# A nanobody against the RelE toxin

The surface this nanobody covers on the addiction module toxin RelE, from Actinomycetes, combines the ends of two helices with a short stretch of sheet and an acidic loop.

Target sequence: MVTRKLKPAKVLQLARKAAREHGASIEEDPARGKGSHRLFHVRDRETGDHLASFTLTGHQRELSWMVLRSIETQLASIFGEKWMEEK

Starting nanobody: QVQLQESGGGLVQAGDSLRLSCAASGRTSDIRSMGWFRQAPGKEREFVAGIRLINGGTHYADFVKGRFTISRDNVKNTVYLQMNSLKPEDTAVYYCAAQDLISLRLRVETPDYWGQGTQVTVSS

Predicted complex (target, then binder):
């Protein structure tokens, strides 16, 4: 479970690290982003199969606990339950 | 901390079908994909089929050519390999494997856990 507030850029950094550790990749979809929201796809690194999608705002402010928990939970089946925690 | 137990091997005739099972026990929540490998006498262990546990996506070696199907039962933590139209060249020890990688590219060096293997012998 995430233990501190994080900015969108840090969430993306942690997600890319977790993706590398689990044989996945993260690809931004600029065509489907809306306003300040950026859309990302998590894919099987070898086959390209789509596994999940998530959004992050483009701002630099810390995300709410509710948003952080949502993203953490959404990707937990791919990245493990605690992928947002720094080690 | 994960144990894999294969079953279902045996002696069959060419053209027959056989279903292998692999039951996973222990700390199975860390496993993201599972698959089957095989090793014939004097040959290197080779990938047969893999399945992603979160969504059931599958990948097969080219030599399978639609004859084998991998499937899962998440309630029983069991993965199956249905082998149809068996040929003598399918004779091998079949190993179940599991890994913490979501990718279906199961190479011999990537699995974290292996079963003991089950013999499949196909006579002409």
């Amino acid at each position: 479970m995430v233990t501190r507030k994080l900015k969108p850029a840090k969430v993306l950094q942690l997600a890319r690290k977790a993706a590398r550790e689990h044989g996945a990749s993260i690809e931004e979809d600029p065509a489907r982003g809306k306003g300040s929201h950026r859309l990302f796809h998590v894919r099987d690194r070898e086959t390209g199969d789509h596994l999940a999608s998530f959004t992050l705002t483009g701002h630099q402010r810390e995300l709410s606990w509710m948003v952080l928990r949502s993203i953490e939970t959404q990707l937990a089946s791919i990245f493990g339950e605690k992928w947002m925690e720094e080690k | 901390q994960v144990q894999l137990q294969e079953s279902g091997g045996g002696l069959v005739q060419a053209g027959d079908s056989l279903r292998l099972s692999c039951a996973a026990s222990g700390r199975t929540s860390d496993i993201r994909s599972m698959g089957w490998f095989r090793q014939a006498p004097g040959k290197e262990r080779e990938f047969v089929a893999g399945i992603r546990l979160i969504n059931g996506g599958t990948h097969y070696a080219d030599f399978v050519k639609g004859r084998f199907t991998i499937s899962r039962d998440n309630v029983k933590n069991t993965v199956y390999l249905q082998m149809n139209s068996l040929k003598p060249e399918d004779t091998a020890v079949y190993y179940c494997a599991a890994q913490d990688l979501i990718s279906l590219r199961l190479r011999v060096e990537t699995p974290d856990y292996w079963g003991q293997g089950t013999q499949v012998t196909v006579s002409s």

Numbering runs sequentially along each chain, with no antibody scheme. All structures and binding effects here are computed, and none is measured. Mutations are always in the binder, and each variant is compared with the parent, the best design so far.

## S103F

Predicted affinity after S103F stands below that of the parent. The binder's S103, in CDR3, lies against target G23 and hydrogen-bonds to target D44. The variant has no reliable pose, but phenylalanine lacks the hydroxyl and may be too bulky here.

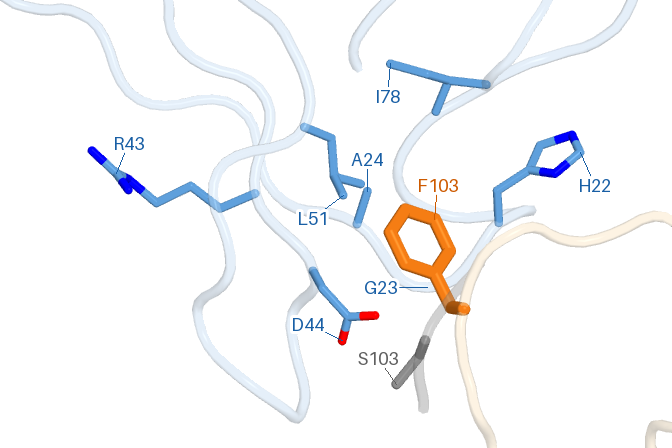
S103F near target G23 and D44, with the old side chain gray, the new one orange and target residues blue. These views use one predicted model apiece and draw its polar contacts as dashes; the text follows the consensus of the predictions, so the two can differ.

## L101N + R105H

The binder bearing L101N + R105H is predicted to engage the target less tightly than the parent does. In CDR3, L101 rests on target H22 and R105 forms a salt bridge with target E46. Histidine, shorter and mostly neutral, is a poor substitute in such a bridge, though the uncertain model cannot implicate either mutation alone.

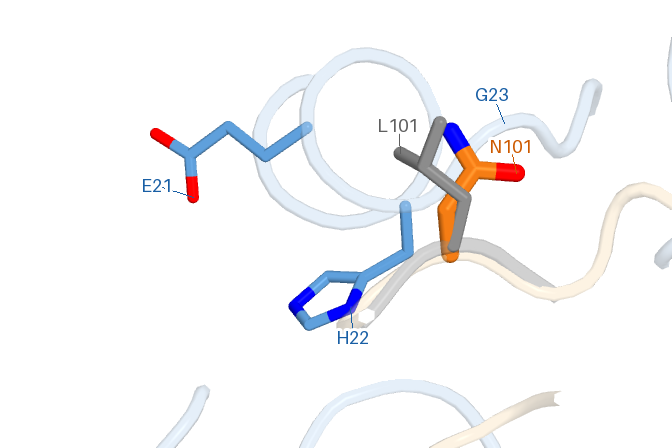
L101N beside target E21, H22 and G23.

## L101F + I102P + L104F

The computed effect of L101F + I102P + L104F on binding is unfavorable. The parent's I102 sits against target A24, L51 and I78 and shares a backbone hydrogen bond with target H22. Proline has no amide hydrogen and restricts the backbone, so it could disturb that pairing. The two phenylalanines add bulk on either side, and no dependable pose emerges.

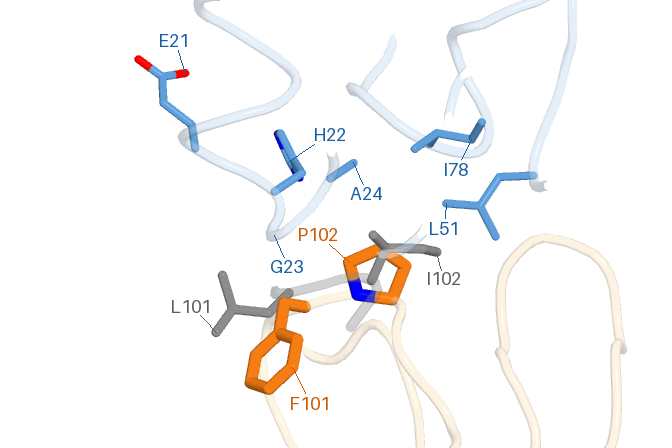
I102P and L101F near target H22, A24, L51 and I78.

## I54K + I102N + R105H

Against the parent, I54K + I102N + R105H is predicted to be weaker. The binder's I54, in CDR2, touches target S77. The variant's placement is unresolved, but it makes two nonpolar contact residues polar and removes the arginine paired with target E46.

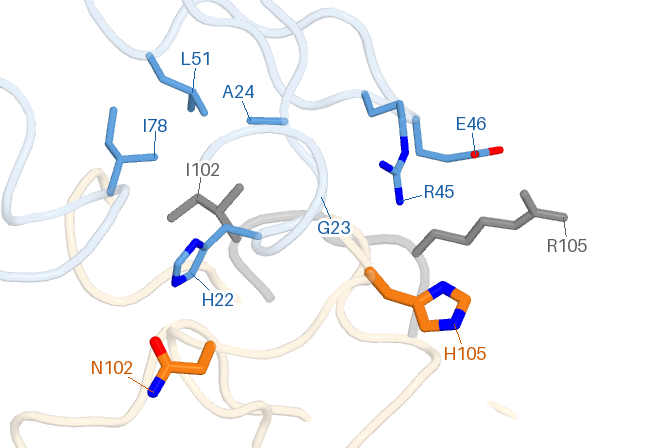
I102N and R105H, overlaid on the parent's pose, near target E46, L51 and I78.

## S103R + R105H

In silico, S103R + R105H should lower affinity. Arginine might seem a natural partner for target D44, yet it needs far more room than the serine bonded there. With the bridge to target E46 also at risk and no trustworthy pose, the cause stays open.

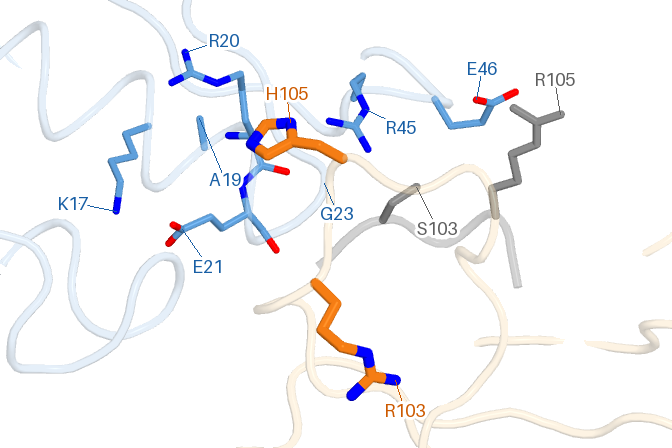
R105H and S103R, overlaid on the parent's pose, near target E21, G23 and E46.

## R52T + I102N + L104I

With R52T + I102N + L104I, the modelled binder appears to underperform the parent. Its R52, in CDR2, originally forms salt bridges with target D44 and D49, while L104 only grazes the target. Threonine has neither arginine's charge nor its reach, but I102N is also suspect and the new contacts are unknown.

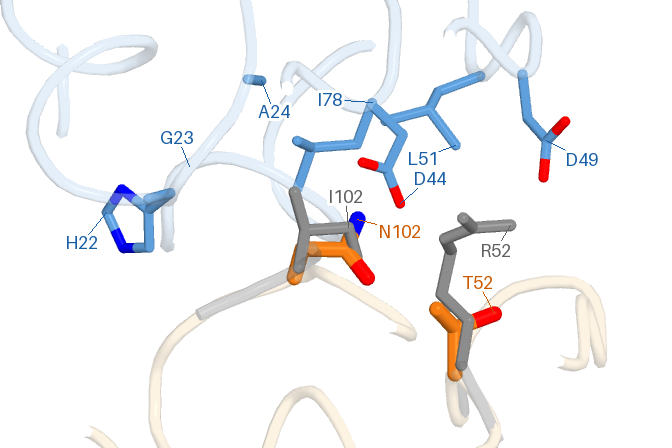
I102N and R52T, overlaid on the parent's pose, near target D44, D49 and L51.

## I54F

Predicted affinity after I54F stands above that of the parent. Isoleucine reaches only target S77, whereas phenylalanine also meets target L51 and I78, so the ring probably helps by covering more nonpolar surface. The binder's R32, in CDR1, loses its hydrogen bond to the target's S77 backbone but gains contact with target H22. This variant becomes the parent.

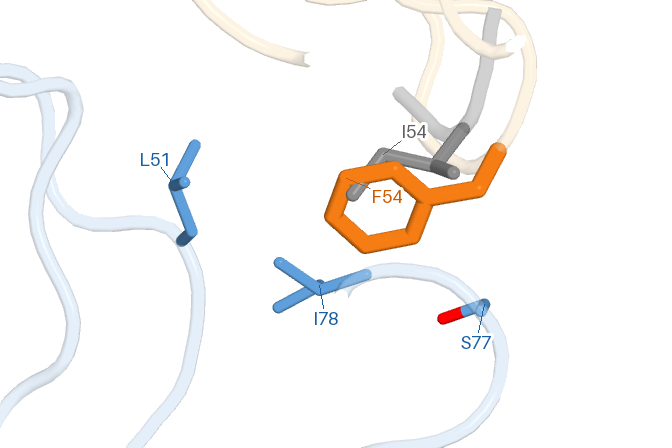
I54F against target L51, S77 and I78.

## R32N + F54Y + T58D

The binder bearing R32N + F54Y + T58D is expected to engage the target far less tightly than the parent does. No convincing pose is found. Asparagine may be too short to keep R32's hydrogen bond to the target's I78 backbone, and tyrosine brings a hydroxyl to a largely nonpolar contact. The binder's T58 has no steady contact to lose.

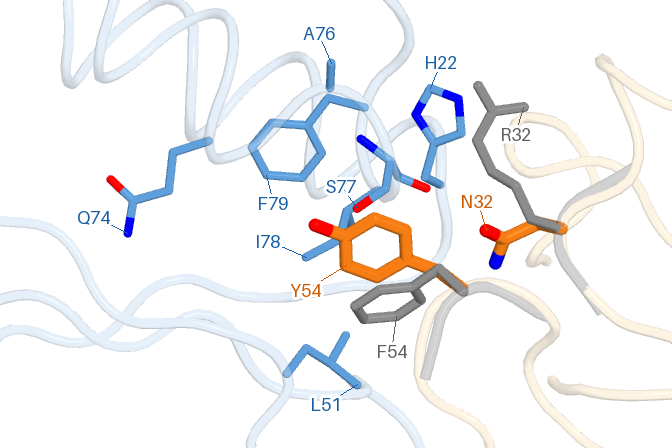
R32N and F54Y, overlaid on the parent's pose, near target H22, L51 and I78.

## R32G + I102T

The computed effect of R32G + I102T is strongly unfavorable. Glycine removes the side chain spanning target H22 and I78, and threonine makes the contact with target L51 and I78 more polar. Either could explain the loss, and the pose is too uncertain to say.

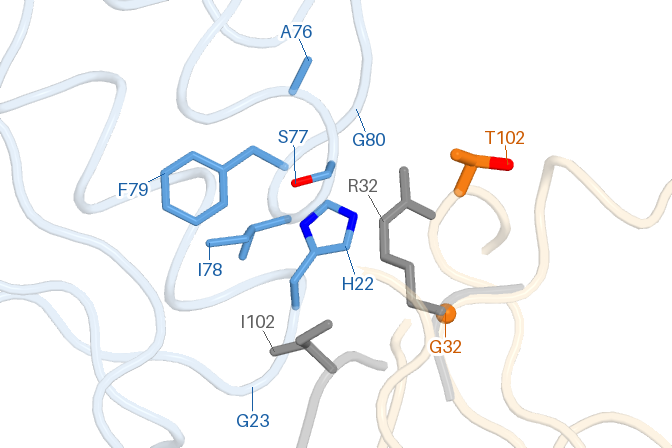
I102T and R32G, overlaid on the parent's pose, near target H22, S77 and I78.

## F54I + L101G + L106R

Against the parent, F54I + L101G + L106R is predicted to be much weaker, and its placement is unreliable. Reverting position 54 gives up the ring's advantage. Glycine may also loosen CDR3, while the binder's L106 has no lasting target contact.

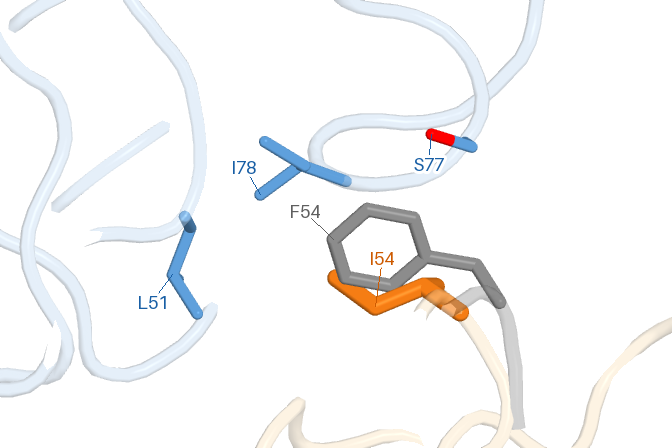
F54I beside target L51, S77 and I78.

## R32H + H59T + S103A

In silico, R32H + H59T + S103A should sharply lower affinity. Alanine cannot make serine's side-chain hydrogen bond to target D44, and histidine lacks arginine's reach toward target I78. The binder's H59 merely brushes target T47. Without a settled pose, these explanations remain inferences.

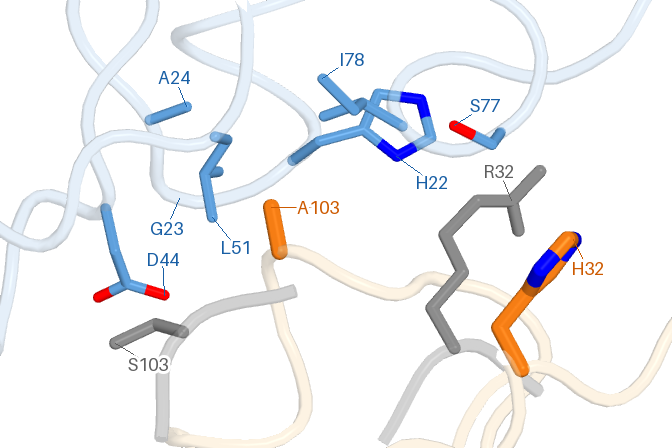
R32H and S103A near target H22, D44 and I78.

## F54L + N55E + I102V

With F54L + N55E + I102V, the modelled binder appears to fall far short of the parent. Leucine replaces the ring on target L51, S77 and I78, and glutamate adds negative charge near an already acidic surface. Valine shortens another contact residue. No credible pose helps to separate these effects.

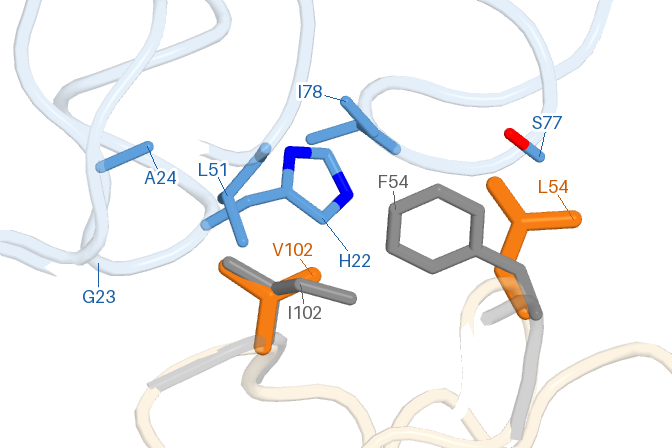
I102V and F54L, overlaid on the parent's pose, near target L51, S77 and I78.

## I102N

Predicted affinity after I102N stands far below that of the parent. Here the mutation is isolated, so it may also account for part of its earlier companions' losses. The pose is doubtful, but burying a polar amide against target L51 and I78 is probably costly.

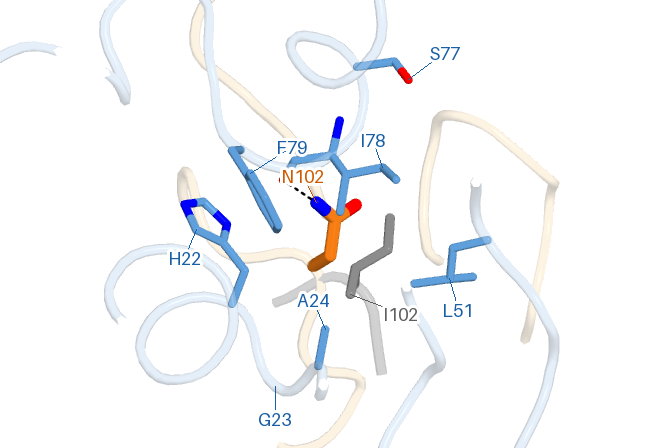
I102N near target H22, L51 and I78.

## I102V + L104T + R107K

The binder bearing I102V + L104T + R107K is predicted to engage the target far more tightly than the parent does. Its V102 keeps the backbone bond to target H22 and the contact with L51, while trading target I78 for A24. T104 retains leucine's backbone hydrogen bond to target D44. K107 forms a salt bridge with target E46, which arginine only skims.

The binder's R32 also gains a hydrogen bond to target H22, and its S103 shifts contact from target G23 to E46. The new bridge is a plausible contributor, but no mutation is isolated. All three carry forward.

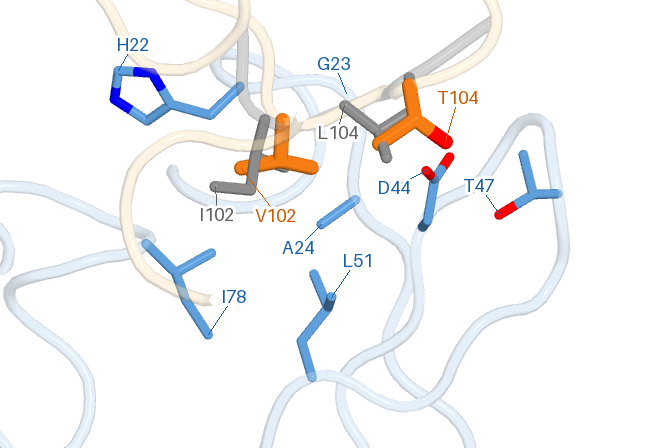
I102V and L104T near target H22, A24, D44 and L51.

## R52K + D100E + S103L

The computed effect of R52K + D100E + S103L is strongly unfavorable, with no well-defined pose. Lysine keeps the charge but lacks the broad guanidinium group bridging target D44 and D49. Leucine removes the hydroxyl bonded to target D44. The binder's D100 bonds to target H22 through backbone, so its role is harder to judge.

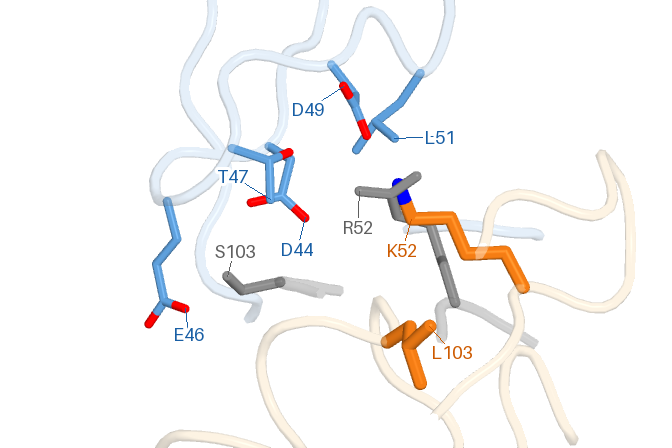
R52K and S103L near target D44, E46 and D49.

## L101S + T104A

Against the parent, L101S + T104A is predicted to be stronger. Serine gives up most of leucine's contact with target H22, and alanine preserves the backbone bond to target D44. The binder's D100 gains a hydrogen bond to target H22, its R52 and H59 settle against target D44 and T47 respectively, and its V102 leaves target A24. Smaller side chains may let their neighbors seat better. Both mutations carry forward.

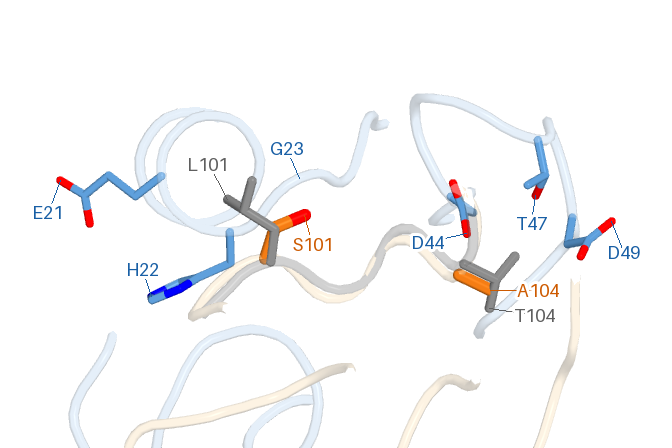
L101S and T104A near target H22, G23 and D44.

## R32G + R52Y + K107R

In silico, R32G + R52Y + K107R should greatly lower affinity. The variant cannot be placed with confidence. It removes the arginine bonded to target H22 and I78 and the one bridging target D44 and D49, and it reverts the lysine paired with target E46.

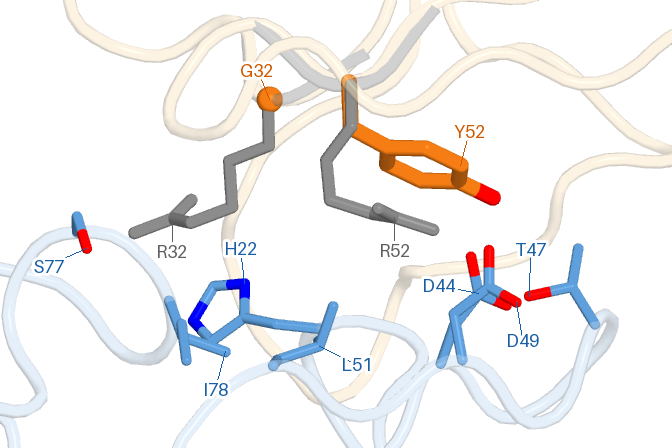
R52Y and R32G, overlaid on the parent's pose, near target H22, D44, D49 and I78.

## The resulting design

The best design carries I54F + L101S + I102V + L104A + R107K. It is predicted to bind far better than the start, with a confidently modelled interface.

Final sequence: QVQLQESGGGLVQAGDSLRLSCAASGRTSDIRSMGWFRQAPGKEREFVAGIRLFNGGTHYADFVKGRFTISRDNVKNTVYLQMNSLKPEDTAVYYCAAQDSVSARLKVETPDYWGQGTQVTVSS

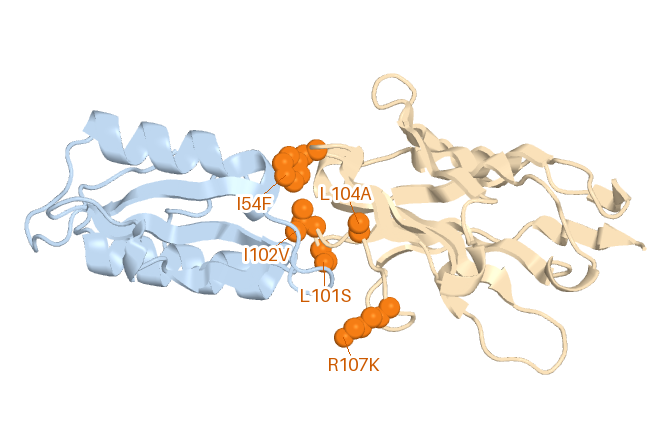
The final complex, with the target pale blue, the binder pale orange and side chains changed from the start as orange spheres.

## What this target wants from a binder

The predictions favor nonpolar cover for target L51 and I78: phenylalanine at binder position 54 and a branched aliphatic residue at 102, whose backbone pairs with target H22. The acidic side suits binder R52 against target D44 and D49, S103 hydrogen-bonded to D44, and K107 with R105 beside E46. Binder R32 links target H22 to the I78 backbone. Binder positions 101 and 104 can be small, with 104 bonding through its backbone.

The clearest things to avoid are asparagine at binder position 102 and a bulky ring at 103, each predicted to weaken binding on its own. The predictions also favor keeping binder R32, R52 and R105, although these are only ever replaced alongside other mutations.